# Side-chain changes in a minibinder against a PepSY-like protein

The target is a putative beta-lactamase-inhibitor-like PepSY-like domain-containing protein from Muribaculaceae.

Target sequence: MKKFLTLFVIGIVAAMTWSCSDDDDKDRPLDYESLPAVSKAFVETYFPGDKPVKVTREGSNSRTEYDVTLASGFSVEFDAEGEWTDVDGPMNIAITNDGFIPQPIRDYVAANYTDAGINEISRDRRGYEVELTNQIELQFDQNGNFVRVDN

Starting binder sequence: QNLSLEQQKRRRQRLLGRKQQQLAEAQAAGGNEDEVYDLRKRAKRKNKKAEEVLGHIRAKEAQ

Predicted complex (target, then binder):
Amino acid sequence: MKKFLTLFVIGIVAAMTWSCSDDDDKDRPLDYESLPAVSKAFVETYFPGDKPVKVTREGSNSRTEYDVTLASGFSVEFDAEGEWTDVDGPMNIAITNDGFIPQPIRDYVAANYTDAGINEISRDRRGYEVELTNQIELQFDQNGNFVRVDN
Amino acid sequence: QNLSLEQQKRRRQRLLGRKQQQLAEAQAAGGNEDEVYDLRKRAKRKNKKAEEVLGHIRAKEAQ
Repeated sequence: MKKFLTLFVIGIVAAMTWSCSDDDDKDRPLDYESLPAVSKAFVETYFPGDKPVKVTREGSNSRTEYDVTLASGFSVEFDAEGEWTDVDGPMNIAITNDGFIPQPIRDYVAANYTDAGINEISRDRRGYEVELTNQIELQFDQNGNFVRVDN
Repeated sequence: QNLSLEQQKRRRQRLLGRKQQQLAEAQAAGGNEDEVYDLRKRAKRKNKKAEEVLGHIRAKEAQ
């Protein structure tokens, strides 16, 4: 074991947490009506009747992000253009209106995880991350093709 | 669902650690700013999920 490891690891974690405090302090409240139109349409289409209880904006310019928390406990993140980047459900709760999820992903989960649903899905330039209601995490590429199970 | 509370905790620590390591490696390589941003967001989401799971575990233990 490296002699400085305990102090170094603890110090790095503490320093990383103070660096991340900018995110905690930089979220700005936003009225729901001030979200991009495409973001509001997404919420109303896939979470009909679910009321926003918290809306925030963070970042700036091309790194602007919007976050909506709904009364059900679901939350949705949007990018600067208002397109969804993460849909996250309460612990053990599946996404039910799943038309925004690529068909290959839905098919793979239905065929291989018959006792689970999709609790969270996110997307970025690397592809999709999916967490199931049984806490298994799956990786898919940009086309929705299965890549691996993360464990 | 079938995992014990301790197994759930260890699994979350491994998943978060993997995301943090991917981020650190991209930063050390002087990587693409978009790649670092995407990896940072992945780590942030996994940290949020870990906090939710640990909070749930503590609530069950307190009964």

All structures and outcomes here are computed rather than measured, with each effect reflecting how a model rates the predicted interface.

## Round 1: p.Arg42Asn

What happens when asparagine replaces Arg42, on the binder's second helix, which forms salt bridges with target Asp124 and Glu129 and also contacts Arg126 and Gln139?

The variant scores about level with the starting design, which remains the parent sequence. Asn42 hydrogen-bonds to target Glu129, and this bond may partly compensate for the missing charge.

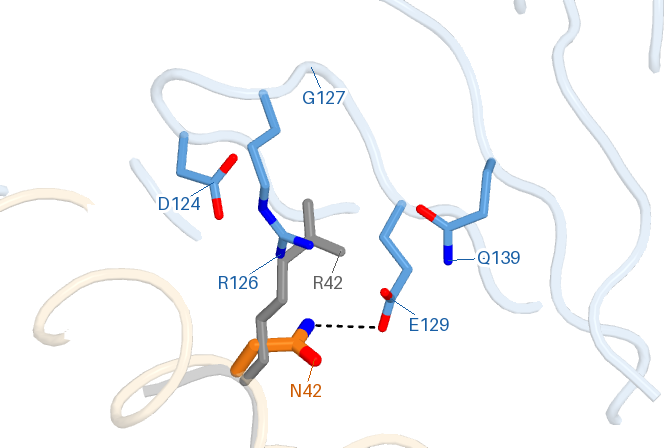
Binder p.Arg42Asn, with the old side chain gray, the new one orange, and target residues including Asp124, Arg126 and Glu129 blue. In every panel, a dashed line is a polar contact in that particular model; some don't hold up in repeat predictions, and the text doesn't count them.

## Round 2: p.Lys49Asn

Further along that helix, Lys49 pairs with target Asp88 and Glu120 and touches Asn119 and Glu131. How does asparagine compare?

It comes out ahead in the prediction and enters the parent sequence. Asn49 hydrogen-bonds to target Glu120 and Glu131, while binder Lys41 gains a salt bridge to target Glu58. A short amide may fit among these carboxylates more comfortably than a long lysine.

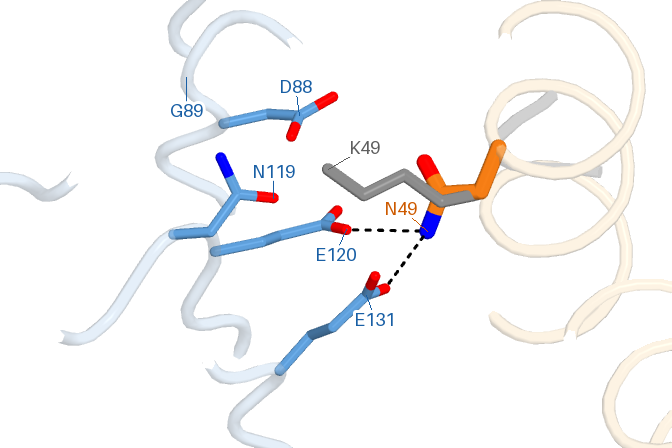
Binder p.Lys49Asn beside target Asp88, Glu120 and Glu131.

## Round 3: p.Arg11Tyr

Arg11, on the binder's first helix, rests against target Gln135 and hydrogen-bonds to its backbone. What does tyrosine do here?

The prediction hardly moves, so the change is set aside. Tyr11 bonds to the target backbone at Gln135 and Glu137 and lies against Gln135 and Ile136, apparently an even trade for arginine.

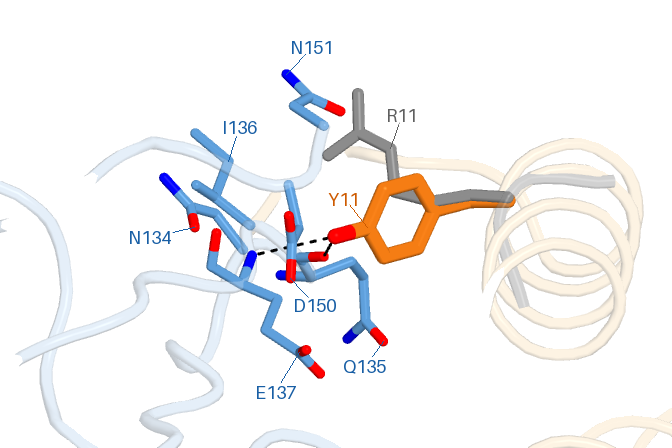
Binder p.Arg11Tyr near target Gln135, Ile136 and Glu137.

## Round 4: p.Glu52Asp

What follows from shortening binder Glu52, which touches target Met91 and hydrogen-bonds to its backbone, to aspartate?

The result is a far poorer predicted binder, and Glu52 stays. Asp52 loses the Met91 contacts and sits near target Asp88. The shorter side chain probably leaves its negative charge exposed to repulsion without a compensating bond.

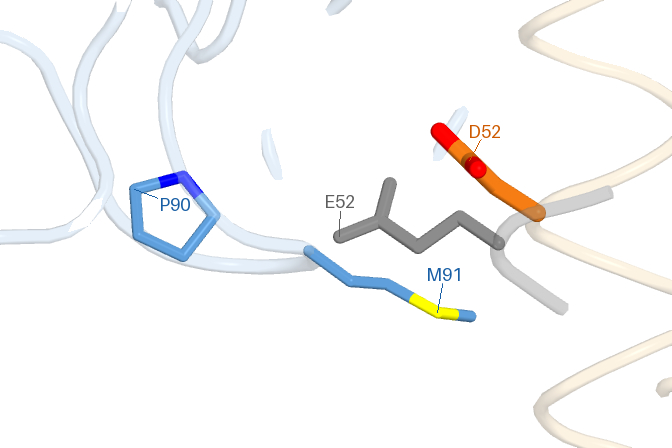
Binder p.Glu52Asp with target Pro90 and Met91.

## Round 5: p.Arg42Val

Binder Arg42 still bridges target Asp124 and Glu129 in the parent sequence. How does valine fare in its place?

It scores far below the parent sequence and is dropped. Val42 only grazes those acids, and binder Lys19 loses its salt bridges to target Glu129, Glu137 and Asp150. Unlike asparagine, valine offers no side-chain hydrogen bond, which may unsettle the surrounding polar network.

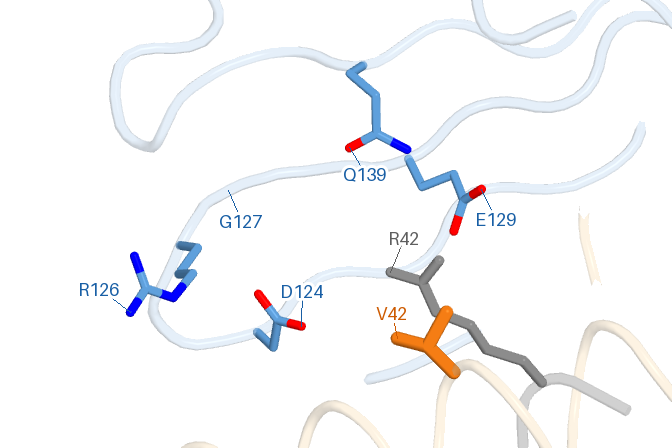
Binder p.Arg42Val facing target Asp124, Arg126 and Glu129.

## Round 6: p.Lys19Arg

From the binder's first helix, Lys19 reaches target Glu129, Glu137 and Asp150. What is the effect of carrying the same charge on arginine?

The variant falls far behind in the prediction, so lysine remains. Arg19 pairs with Glu129 and Asp150 but misses Glu137. Its broad guanidinium group may fit this acidic cluster less well than lysine's compact tip.

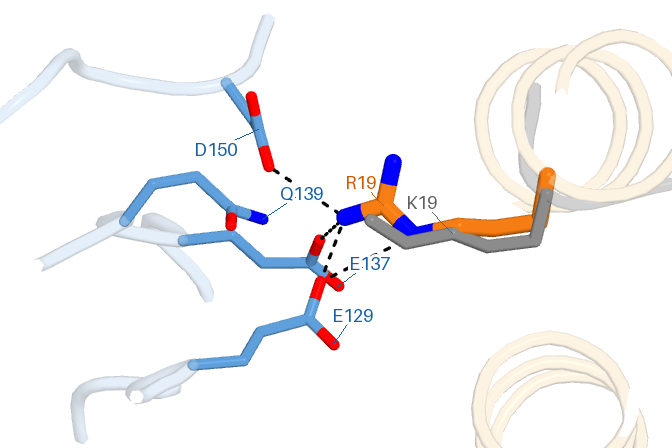
Binder p.Lys19Arg among target Glu129, Glu137 and Asp150.

## Round 7: p.Arg42Ser

How does serine perform in place of binder Arg42, the partner of target Asp124 and Glu129?

It gives a poorer predicted binder and is not kept. Ser42 hydrogen-bonds to Glu129, but binder Lys19 loses its links to target Glu137 and Asp150. Keeping a polar contact may explain why serine costs less than valine. Asparagine's greater reach could help further, although that change is made in a different parent sequence.

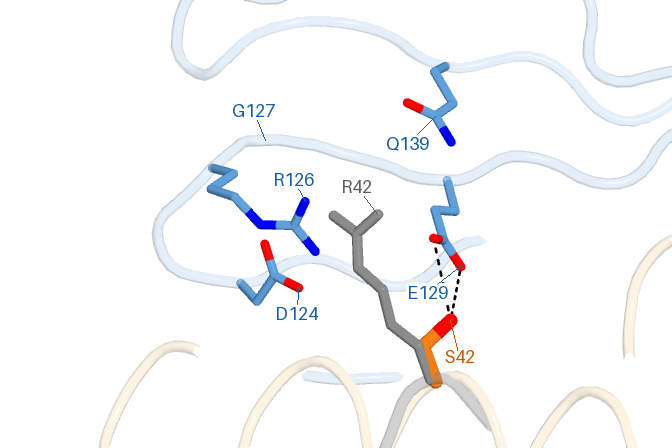
Binder p.Arg42Ser near target Asp124, Glu129 and Gln139.

## Round 8: p.Asp38Trp

Asp38, on the binder's second helix, forms a salt bridge with target Arg125 while lying close to the like-charged Asp124. What if it becomes tryptophan?

The design scores far below the parent sequence, which keeps Asp38. Trp38 leans on Asp124 but cannot form the salt bridge. Losing that pairing and adding bulk probably outweigh any relief from repulsion.

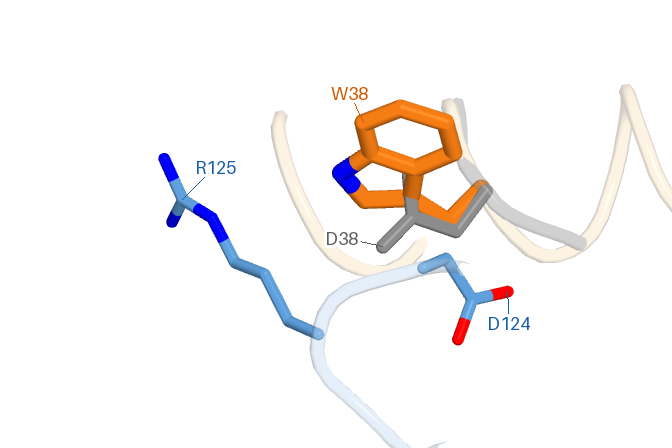
Binder p.Asp38Trp beside target Asp124 and Arg125.

## Round 9: p.Leu39Ile

Binder Leu39 lies against target Arg126. How does its isomer isoleucine compare?

It comes out far behind in the prediction and is discarded. The model cannot place this binder reliably, so there are no trustworthy contacts to explain the result. Isoleucine's branching near the backbone might disturb the helix or its packing.

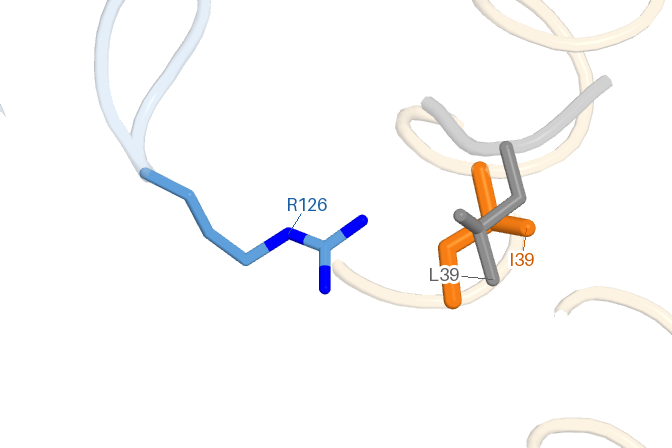
Binder p.Leu39Ile with target Arg126.

## Round 10: p.Lys41Arg

What does arginine do in place of binder Lys41, which forms salt bridges with Glu58, Glu65 and Glu77 on the target's strands?

This change scores below the parent sequence and is left out. Arg41 holds Glu65 and Glu77 but loses Glu58, suggesting that the shape of the charged group matters here.

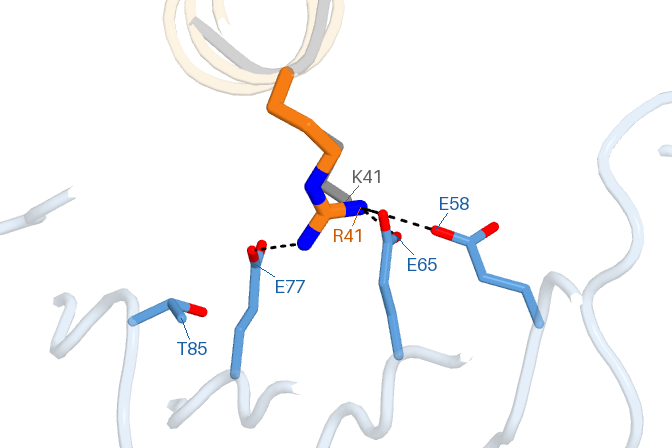
Binder p.Lys41Arg near target Glu58, Glu65 and Glu77, with the old binder overlaid on the new pose.

## Round 11: p.Lys46His

Binder Lys46, on the second helix, pairs with target Glu137. What comes of putting histidine there?

Neither version pulls ahead in the prediction, and Lys46 stays. His46 hydrogen-bonds to target Glu129, while binder Arg12 picks up a salt bridge to Glu137. This exchange of partners may offset the lost contacts.

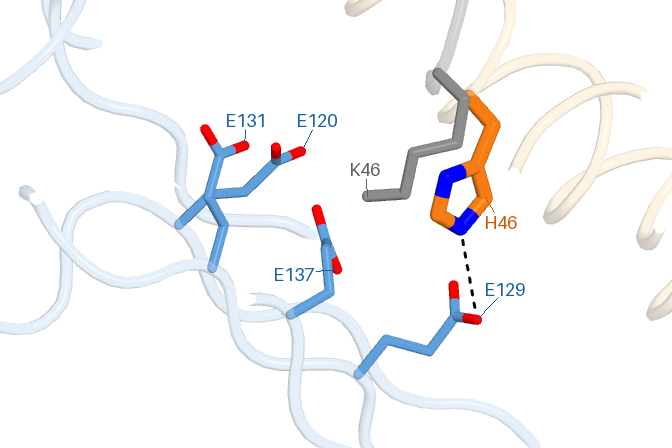
Binder p.Lys46His among target Glu129, Glu131 and Glu137.

## Round 12: p.Lys41Gln

What happens when binder Lys41, paired with target Glu58, Glu65 and Glu77, gives way to neutral glutamine?

The variant is a poorer predicted binder, leaving the parent sequence as it is. Gln41 makes only a hydrogen bond to Glu65. Together with the arginine result, this suggests that the site favors both lysine's charge and its geometry.

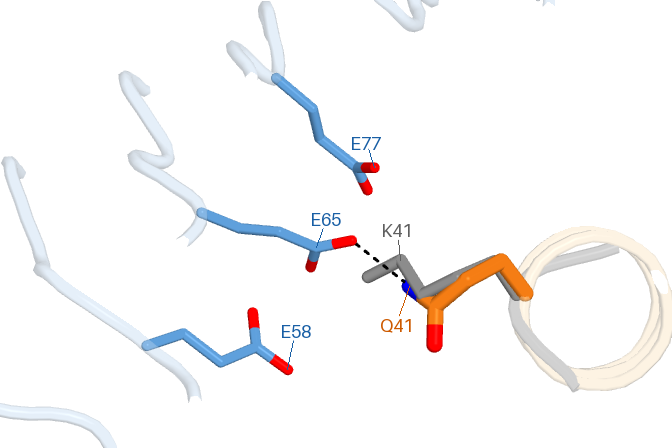
Binder p.Lys41Gln facing target Glu58, Glu65 and Glu77.

## Round 13: p.Tyr37Glu

Tyr37, early in the binder's second helix, rests on target Arg63 and hydrogen-bonds to Glu65. How does glutamate fare?

It scores far below tyrosine and is not adopted. Glu37 still touches Arg63 but loses the hydrogen bond, and binder Lys41 parts from target Glu58 and Glu77. An extra negative charge beside this acidic patch plausibly disrupts the lysine's network.

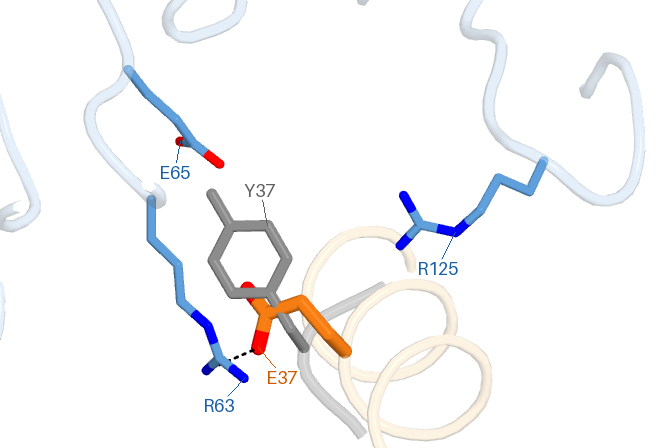
Binder p.Tyr37Glu near target Arg63, Glu65 and Arg125.

## Round 14: p.Arg45Asn and p.Asn49Asp

Binder Arg45 forms salt bridges with target Glu77 and Asp86, and binder Asn49 bonds to target Glu120 and Glu131. What if they become asparagine and aspartate, respectively?

The pair lands far behind in the prediction, and neither is kept. Asn45 scarcely reaches the target, while Asp49 brings negative charge close to target Asp88, Glu120 and Glu131. Lost attraction and added repulsion are both plausible causes, and this round cannot separate them.

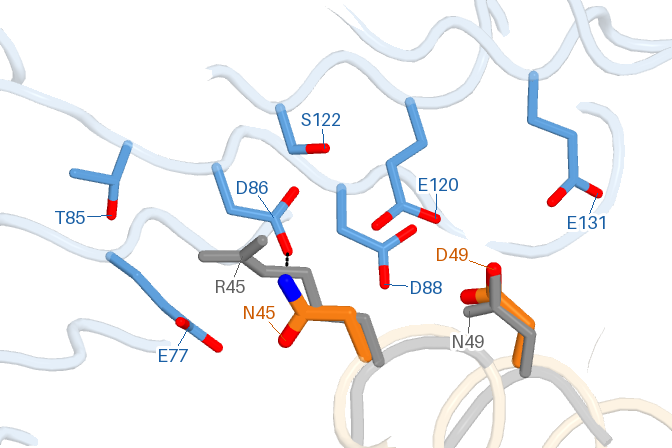
Binder p.Arg45Asn and p.Asn49Asp with target Glu77, Asp86, Asp88, Glu120 and Glu131.

## Round 15: p.Gln22Tyr

Gln22, on the binder's first helix, only brushes target Arg148. What is the effect of tyrosine here?

It makes a better predicted binder and joins the parent sequence. Tyr22 lies against target Glu129 and hydrogen-bonds to it and to Gln139. The binder also shifts: its Arg11 and Arg18 gain salt bridges to target Glu131 and Glu137, while its Arg12 and Lys19 lose theirs to Glu131 and Glu129, respectively. The gain may reflect both tyrosine's reach and this rearrangement.

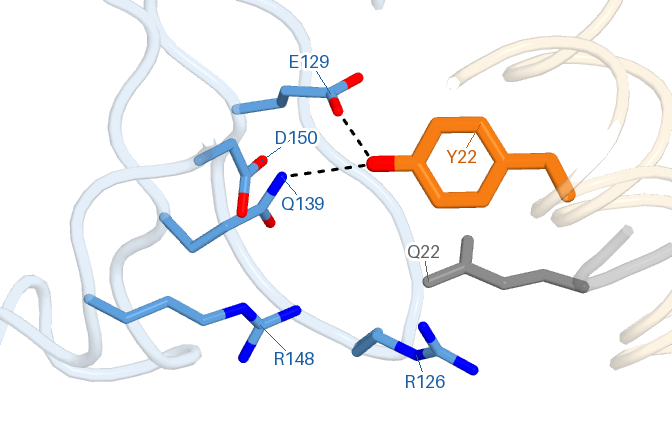
Binder p.Gln22Tyr beside target Glu129, Gln139 and Arg148.

## Round 16: p.Gln8Leu and p.Arg11Tyr

Binder Gln8 now grazes target Met91, and binder Arg11 pairs with target Glu131 and touches Gln135. How do leucine at 8 and tyrosine at 11 perform together?

They score above the parent sequence, and both are carried forward. Each settles against Met91, while Tyr11 also contacts Gln135 and hydrogen-bonds to Glu131. A small hydrophobic cluster around the methionine may explain the gain. Tyr11 alone makes little difference in round 3, but that precedes the shift in pose, so neither change can take sole credit.

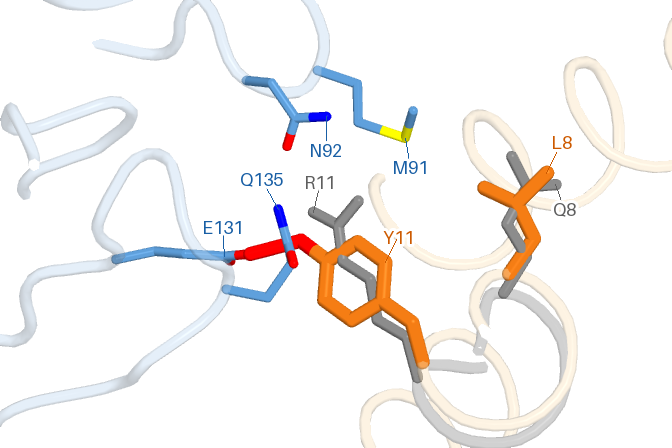
Binder p.Gln8Leu and p.Arg11Tyr near target Met91, Glu131 and Gln135.

## Round 17: p.Arg14Thr and p.Arg18His

On the binder's first helix, Arg14 skims target Gln135 and Asn151, while Arg18 pairs with target Glu137 and Asp150. What do threonine at 14 and histidine at 18 bring?

The variant roughly ties with the parent sequence, so both arginines stay. Thr14 has no consistent target partner. His18 hydrogen-bonds to Glu137 and the backbone of Asn151, which may make up for the lost salt bridges.

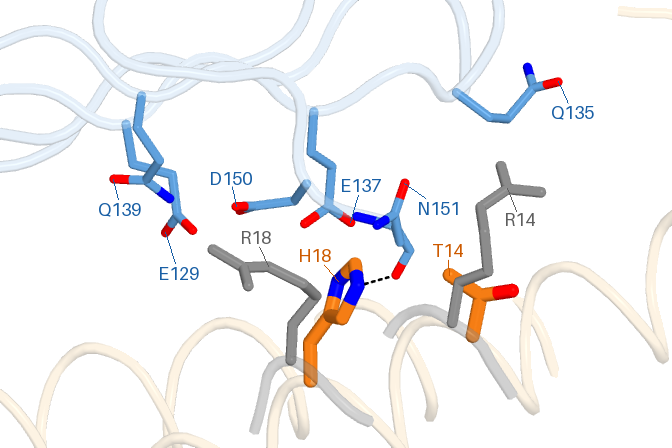
Binder p.Arg14Thr and p.Arg18His with target Gln135, Glu137, Asp150 and Asn151.

## Round 18: p.Tyr37His

How does histidine compare with binder Tyr37, which lies against target Arg63 and Glu65 and hydrogen-bonds to the latter?

It scores about the same, and tyrosine is retained. His37 keeps only the Arg63 contact. Since glutamate also keeps that contact yet fares far worse, an aromatic ring without negative charge seems more important than the hydrogen bond.

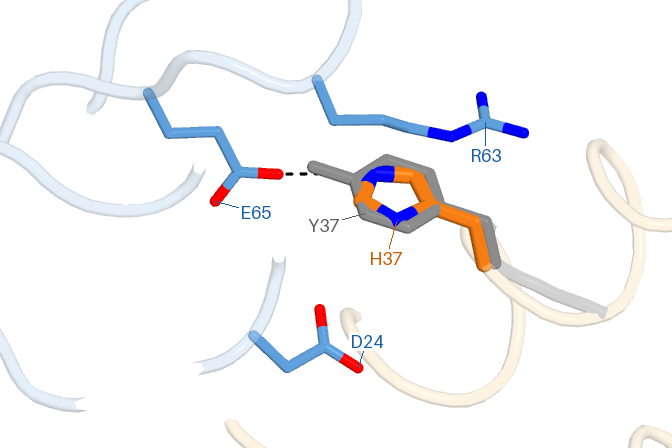
Binder p.Tyr37His near target Asp24, Arg63 and Glu65.

## Which design leads overall?

The design carrying p.Gln8Leu, p.Arg11Tyr, p.Gln22Tyr and p.Lys49Asn is the best of the series. It is a far better predicted binder than the start, with a confidently modelled interface.

Final binder sequence: QNLSLEQLKRYRQRLLGRKQQYLAEAQAAGGNEDEVYDLRKRAKRKNKNAEEVLGHIRAKEAQ

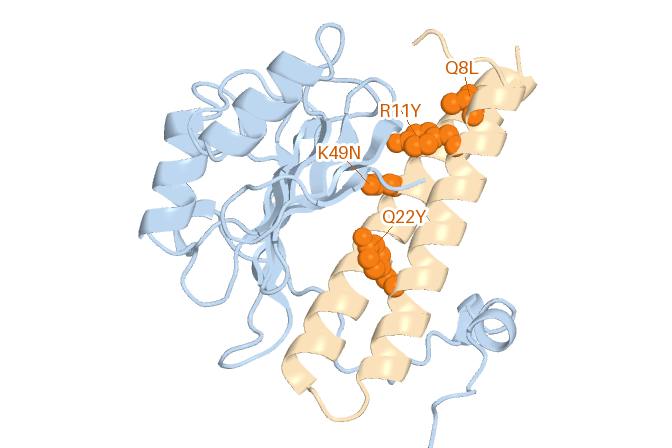
The whole final complex, with the target pale blue, the binder pale orange, and side chains that differ from the start as orange spheres.

## What does this target want from a binder?

The predictions favor a second helix that lays positive side chains across the target's acidic strands: Lys41 toward target Glu65 and Glu77, and Arg45 toward Glu77 and Asp86, though Arg45 is never changed alone. Positive charge is not needed everywhere. Binder position 49 prefers asparagine to lysine, 46 tolerates histidine, and 42 suits arginine or, in the starting design, asparagine.

Facing the target's loop residues Arg63, Arg125 and Arg126, the favored binder residues are an aromatic ring at 37, aspartate at 38 and leucine at 39. On the first helix, the predictions favor Tyr22 reaching target Glu129 and Gln139, and Leu8 with Tyr11 around target Met91.

They disfavor glutamate at binder position 37, aspartate at 52, tryptophan at 38, glutamine at 41, valine or serine at 42, and Asn45 combined with Asp49. Even conservative changes call for care, since arginine at 19 or 41 and isoleucine at 39 all give poorer predicted binders.